Q: What is the target, and where does the binder sit?

A: The target is TonB from Gammaproteobacteria, an energy transducer. In the model, a 72-residue helical minibinder lies against TonB helices that mix hydrophobic patches with charged side chains. Every structure and binding effect described here is predicted, and none is measured.

Q: The target sequence is: MQELIVILDTSIKVTLGAMIAGLSGYWLSGMRIKHNRAQQRLDHQRDLLEGIAQQAEQVHHVFMKYFELINEYMNATKNRYDWPQSRRSELYLVLDELVHSFNELTAAESKLLLLNEKPLYKSLRKFRSKVIFFRRHFYIDKKDLNEQEAQDIKREVSKLREQFFDALSHRYAEV

The starting binder is: GEEEEKIRQKVLGSDLLYVMFDTAANLLEEDPENAEAIKAGIVAIDEFKSQSPLLEEADKFGFGFAEFVENL

The two are predicted to dock like this:
């Protein structure tokens, strides 16, 4: 009775997700990730954790580049400068770099879920979600961007990164 | 421009992928009795993503990803 309702609800949500993934994946087919998947599947768990650390650090590095460009934009707007087209173009290159780094990180996140590494996954998700939150709420042409709010979010991203690396470090010593 | 639009499409695709992945991850926590079915969904999402990583060839759809998303 309730078991049938739960199974039906889960089947609908997974089916809807797969249908959306199918449509999005056809669109994403040109975004090929040139990766050797066979090697990754045979890696030791310690090697997996090292790879995740590198991918998280890459996301953080690119986030900092994005943050600095947004900070430049906010300063130009405050001083009533036109922000140069060359810097706008650089922002788009950094966004492309960020998307690439996220695509690599989602493979790491799925592996953590499949291996039942829930605390580590949740820590990584908090970090990644805050980076995405900043990107979605701080962009050029948005009115009334708040410099203090941007700094607060940057600080929280740094804190979540440290919390993730602390959790990763602990797990790495255990394996 | 054309380059900027390609990047916007990639950003939207990345956002959609994370919505689907996060939904599956939430279900795994909320419905542990169906964990195997949910994990199969996670594998399917990851396999699909791995087979279609870039949209350069997909730009030839003629619709743009933002327009596609609006019509869902």

What does K49L do?

A: Binder Lys49, in helix 2, hydrogen-bonds to the backbone of target Asn103. The substitution is predicted to be strongly deleterious, so the starting design remains the incumbent, the best so far. The variant has no reliable pose, but leucine's side chain cannot donate that bond, which may explain the loss.

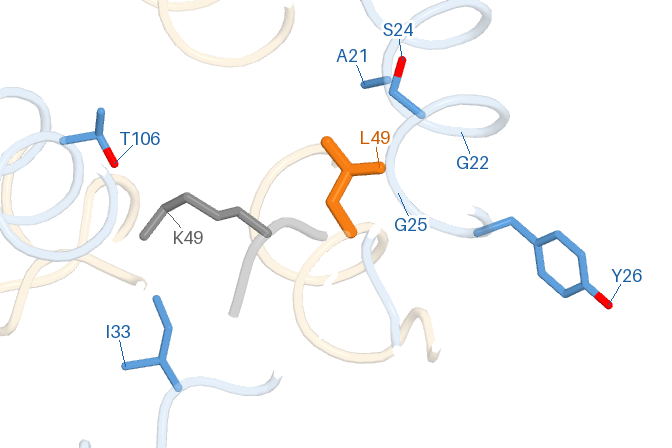
K49L is shown near target Ser24 and Thr106, with the old side chain gray, the new one orange and target residues blue. Throughout, dashed lines are the polar contacts of just the one model drawn; the description keeps to bonds found in a majority of the models.

Q: And R8V?

A: Binder Arg8, in helix 1, lies against target Tyr92 and hydrogen-bonds to it. Computed binding goes down sharply. The binder's placement becomes uncertain, perhaps because valine has neither arginine's reach nor its polar tip.

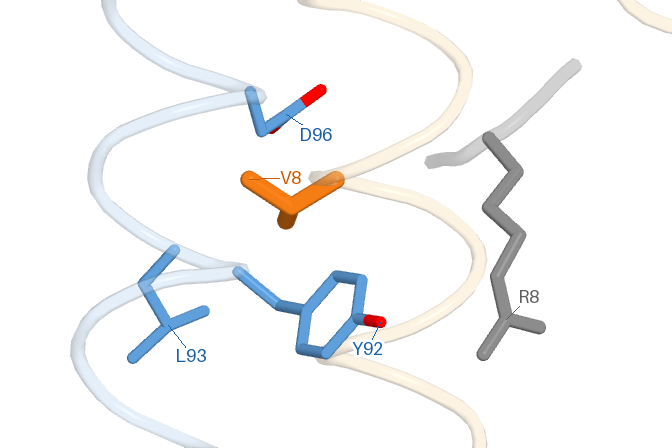
R8V appears beside target Tyr92, Leu93 and Asp96.

Q: How does Y18Q/G41N fare?

A: Binder Tyr18, in helix 1, nestles among target Phe102, Thr106, Arg128 and Ile132, while Gly41 in helix 2 has no lasting contact. The predicted effect is strongly negative, with no dependable pose. Losing the ring probably empties a pocket, though asparagine could also crowd the space around the former glycine.

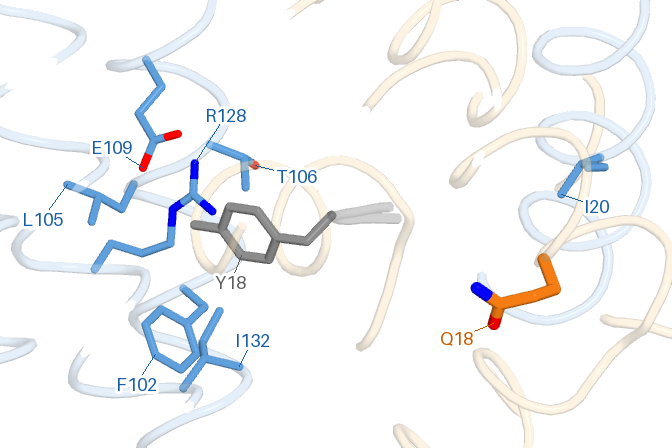
Y18Q is drawn among target Phe102, Thr106, Arg128 and Ile132.

Q: What about D22Y/S52L?

A: Binder Asp22, in helix 1, forms salt bridges with target Arg125 and Arg128, close to the like-charged Glu109. Binder Ser52, in a loop, has no steady partner. The pair is computed to be highly unfavorable. No clear pose emerges; losing the bridges may outweigh any relief from repulsion, but the two substitutions cannot be separated.

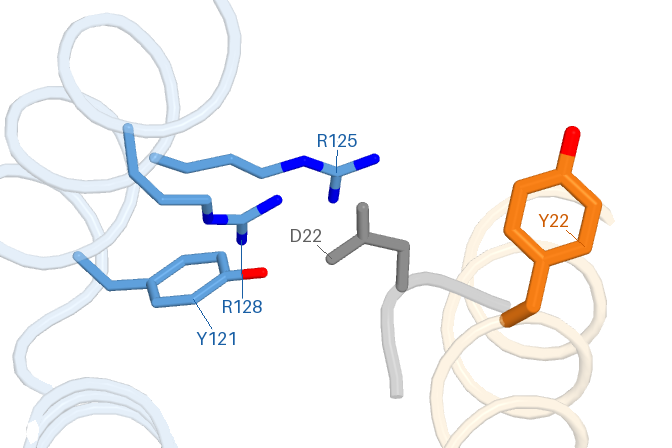
D22Y is shown with target Tyr121, Arg125 and Arg128.

Q: What happens with E3F/K10N?

A: In binder helix 1, Glu3 makes no lasting contact and Lys10 pairs with target Asp96. Computed binding falls steeply, and the placement is unresolved. Neutral asparagine cannot keep the salt bridge, and an exposed phenylalanine may add to the cost.

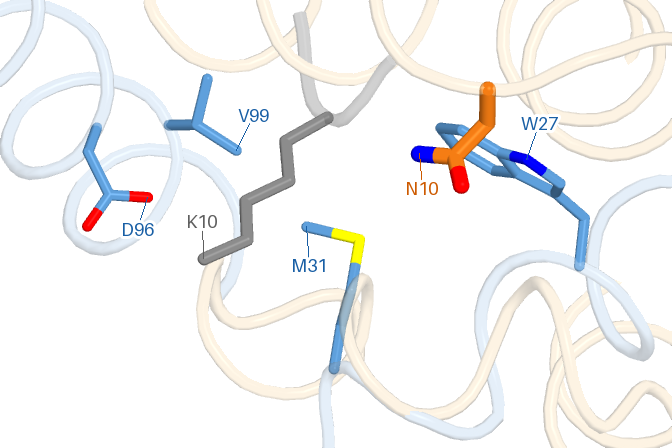
K10N appears near target Asp96 and Val99.

Q: And E57D?

A: Binder Glu57, in helix 3, has no steady contact with TonB. The substitution is predicted to be beneficial, and this variant becomes the incumbent. The pose shifts, but Asp57 has no steady partner either, so direct contacts do not explain the gain.

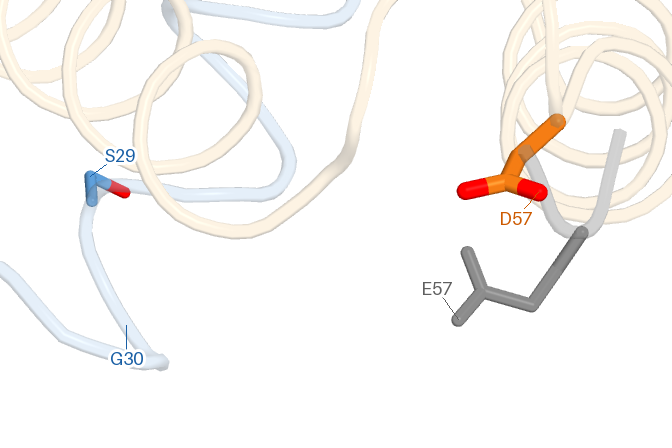
E57D is drawn with target Ser29 and Gly30.

Q: On that background, what does E4L/I45V do?

A: Binder Glu4, in helix 1, rests on target Tyr92, and Ile45, in helix 2, on target Ile20. The predicted effect is strongly negative. Without a trustworthy pose, disturbed packing at either site is only a guess.

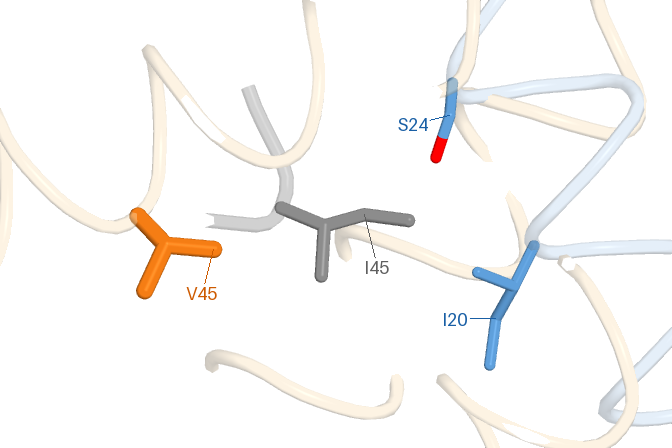
I45V is shown beside target Ile20 and Ser24.

Q: How about A25W/V43N?

A: Binder Ala25, in helix 1, fits against target Leu113 and Tyr121; Val43, in helix 2, meets target Leu114. Computed binding goes far down, leaving no settled arrangement. Tryptophan may be too bulky for alanine's space, and asparagine too polar for a leucine neighbor.

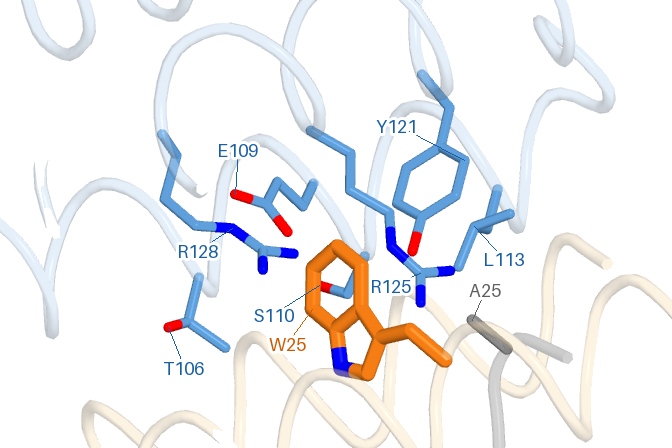
A25W appears among target Leu113, Tyr121 and Arg125.

Q: What comes of V11W/A37N?

A: Binder Val11, in helix 1, contacts target Val99 and Arg135, while Ala37, in helix 2, grazes target Ser24. This variant is computed to be very unfavorable. Its pose is unreliable; a large ring might wedge the helices apart, though Asn37 may share the blame.

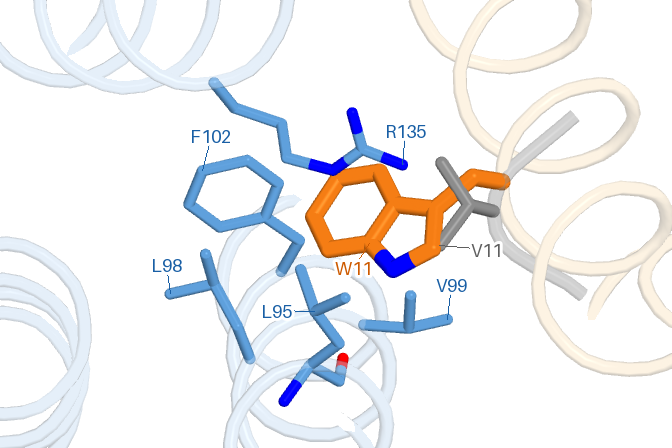
V11W is drawn with target Leu95, Val99 and Arg135.

Q: And L28K/L72I?

A: Binder Leu28, in helix 1, leans on target Leu113, and the terminal Leu72 just brushes target Leu23. The pair is predicted to be strongly deleterious. No firm pose results. Putting a charge against a hydrophobic patch is a plausible cause, but the terminal change could matter too.

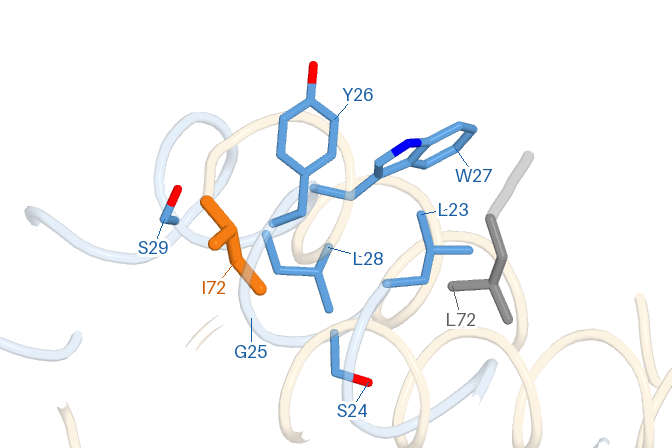
L72I is shown near target Leu23, Ser24 and Trp27.

Q: What does L72F do alone?

A: It replaces the same binder leucine, with its faint contact to target Leu23. Computed binding drops sharply, and the placement is uncertain. So light a contact does not explain the loss, which also cautions against blaming only Lys28 in the previous variant.

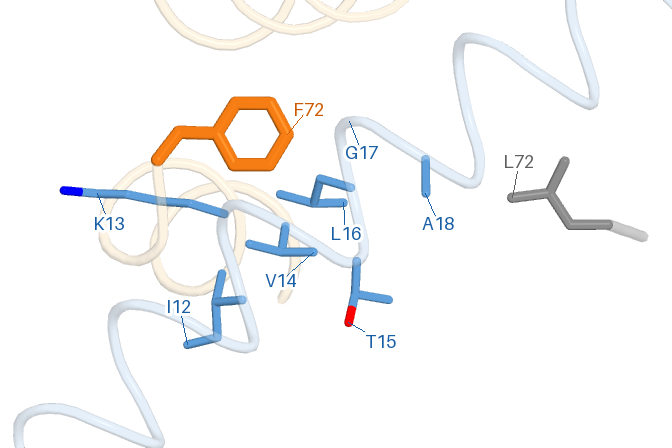
L72F appears with target Ile12, Lys13 and Leu16.

Q: How does A40N compare?

A: Binder Ala40, in helix 2, lightly touches target Ser24 and Leu28. The predicted effect is heavily negative. There is no dependable pose, but the gap may be too narrow for a larger, polar side chain.

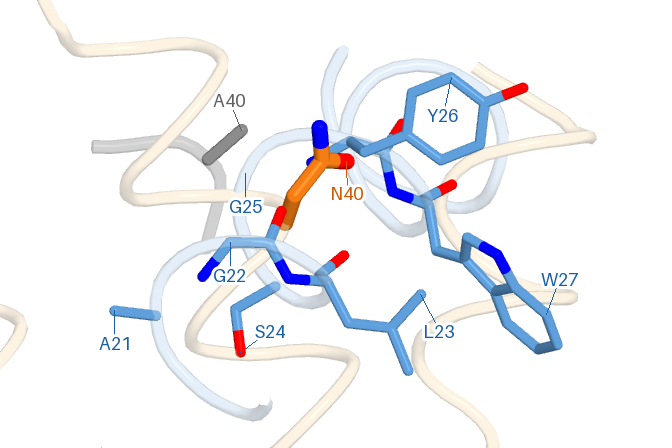
A40N is drawn near target Leu23, Ser24 and Trp27.

Q: What about S14N/L54D?

A: Binder Ser14, in helix 1, sits against target Val99, and the loop residue Leu54 against target Asn103. Together the substitutions are computed to be highly unfavorable, with an unresolved pose. Extra bulk at position 14, or charge replacing hydrophobic packing at 54, could be responsible.

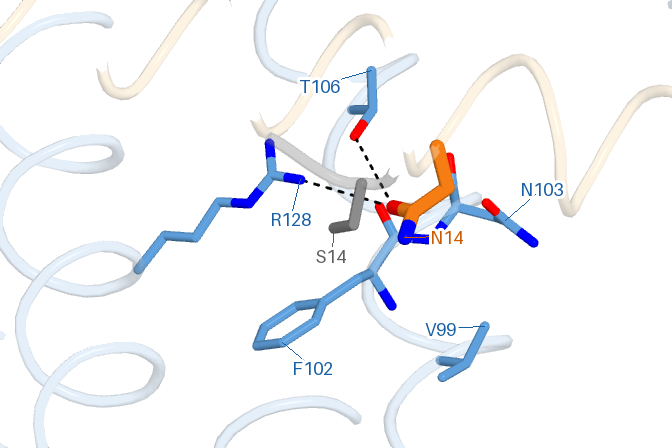
S14N is shown with target Val99, Phe102 and Asn103.

Q: And D46T/F63E?

A: Binder Asp46, in helix 2, skims target Thr106, Ala107 and Ser110; Phe63, in helix 3, has no steady contact. Computed binding goes up, and both substitutions join the incumbent. Thr46 now rests on target Ala107, while Glu63 has no steady partner. In the shifted pose, binder Lys49 bonds to the side chain of target Asn103 instead of its backbone, and binder Asp22 is no longer close to target Glu109. Threonine may suit this uncharged patch better, although neither substitution is tested alone.

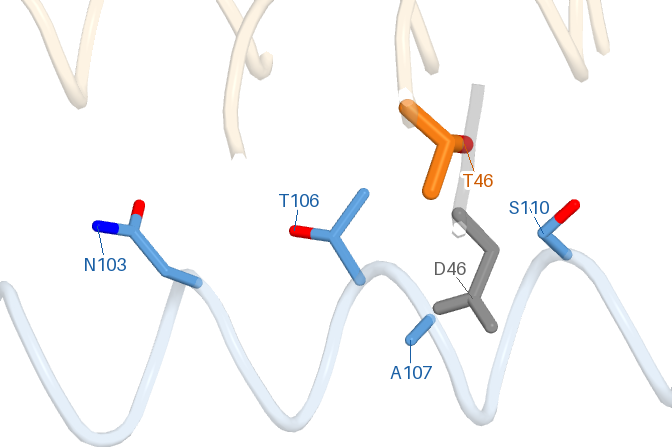
D46T appears beside target Thr106, Ala107 and Ser110.

Q: What happens with G62M?

A: Binder Gly62, in helix 3, only grazes target Val14. The substitution is predicted to be strongly beneficial and is carried forward. Met62 lies against target Thr15, and the pose moves. Binder Ser52 and the backbone of Lys49 gain hydrogen bonds to target Asn103, though Lys49 loses its packing there, and binder Val69 meets target Leu23. Methionine probably helps by adding contact surface, steadying the helix, or both.

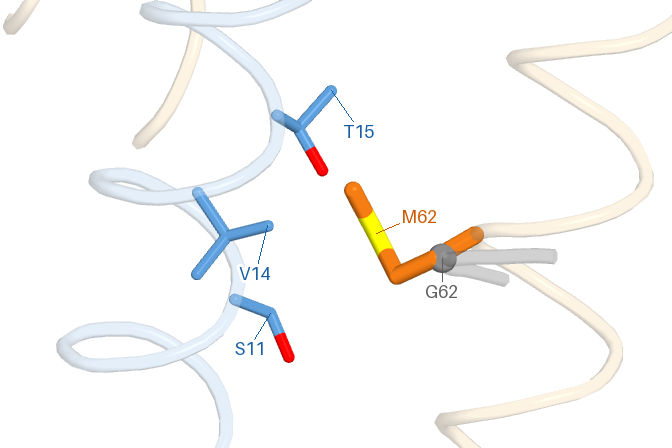
G62M is drawn with target Ser11, Val14 and Thr15.

Q: How does I42L fare?

A: Binder Ile42, in helix 2, presses against target Ser110. The predicted effect is strongly negative, and no reliable pose remains. Since leucine has the same size and similar hydrophobicity, the branching of the side chain probably matters here.

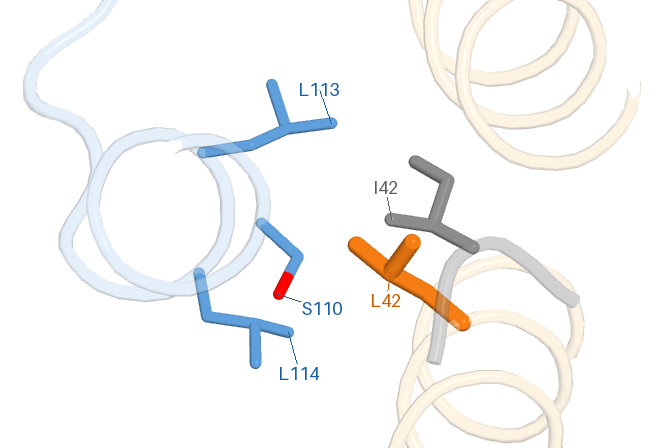
I42L is shown beside target Ser110, Leu113 and Leu114.

Q: And L16Y/G41A?

A: Binder Leu16, in helix 1, contacts target Leu8 and Ile12, while Gly41, in helix 2, brushes target Leu23. This variant is computed to be favorable and becomes the incumbent. Tyr16 has no steady contact, and Ala41 just reaches target Ile20. As the pose shifts, binder Ile42 gains target Leu113, and binder Glu63 meets target Lys13 but nears the like-charged Asp9. Binder Thr23, Met62 and Phe65 lose target Leu16, Thr15 and Met19, respectively. These mixed changes do not clearly explain the gain; alanine may stabilize helix 2, but its share is unknown.

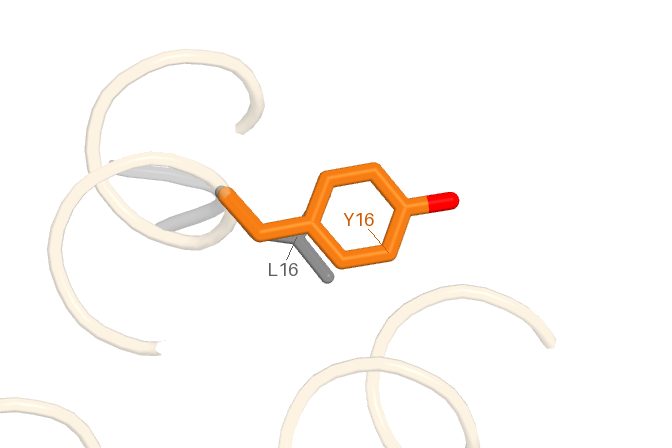
L16Y is shown with the old binder laid onto the new pose and no target residue near enough to draw.

Q: Which design is best overall?

A: The one carrying L16Y/G41A/D46T/E57D/G62M/F63E, whose predicted binding is far better than the start's. Its sequence is: GEEEEKIRQKVLGSDYLYVMFDTAANLLEEDPENAEAIKAAIVAITEFKSQSPLLEDADKFMEGFAEFVENL

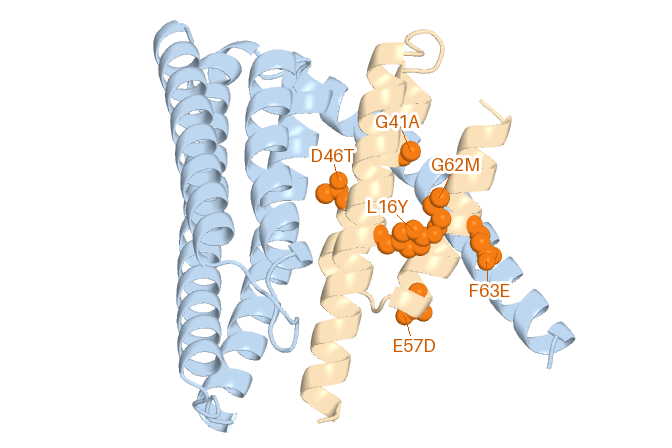
The whole final complex shows the target in pale blue and the binder in pale orange, with side chains that differ from the start as orange spheres.

Q: What does this target want from a binder?

A: The predictions favor a hydrophobic stripe along binder helix 1: Ile7 and Val11 around target Leu95, aromatic Tyr18 by target Phe102 and Ile132, and Phe21, small Ala25 and Leu28 around target Leu113. Complementary charges flank it, with binder Lys10 facing target Asp96, and binder Asp15, Asp22 and Glu29 facing target Arg135 and Arg136, Arg125 and Arg128, and Lys122, respectively.

On binder helix 2 and the following loop, they favor small Ala40, beta-branched Ile42 and Thr46, and the hydrogen-bonding Lys49 and Ser52 near target Asn103. Helix 3 lays Phe61 and Phe68 on the target's Leu16, Met19 and Ile20 patch. The binder also does better with Asp57 and Met62, although neither ends up with a steady contact.

They disfavor replacing binder Arg8 or Lys49 with the aliphatic residues tried, enlarging Ala40, and reshaping Ile42 or Leu72. Variants that remove salt bridges, put tryptophan in snug sites or make hydrophobic contacts polar also fare badly in the predictions, though that evidence comes from paired substitutions.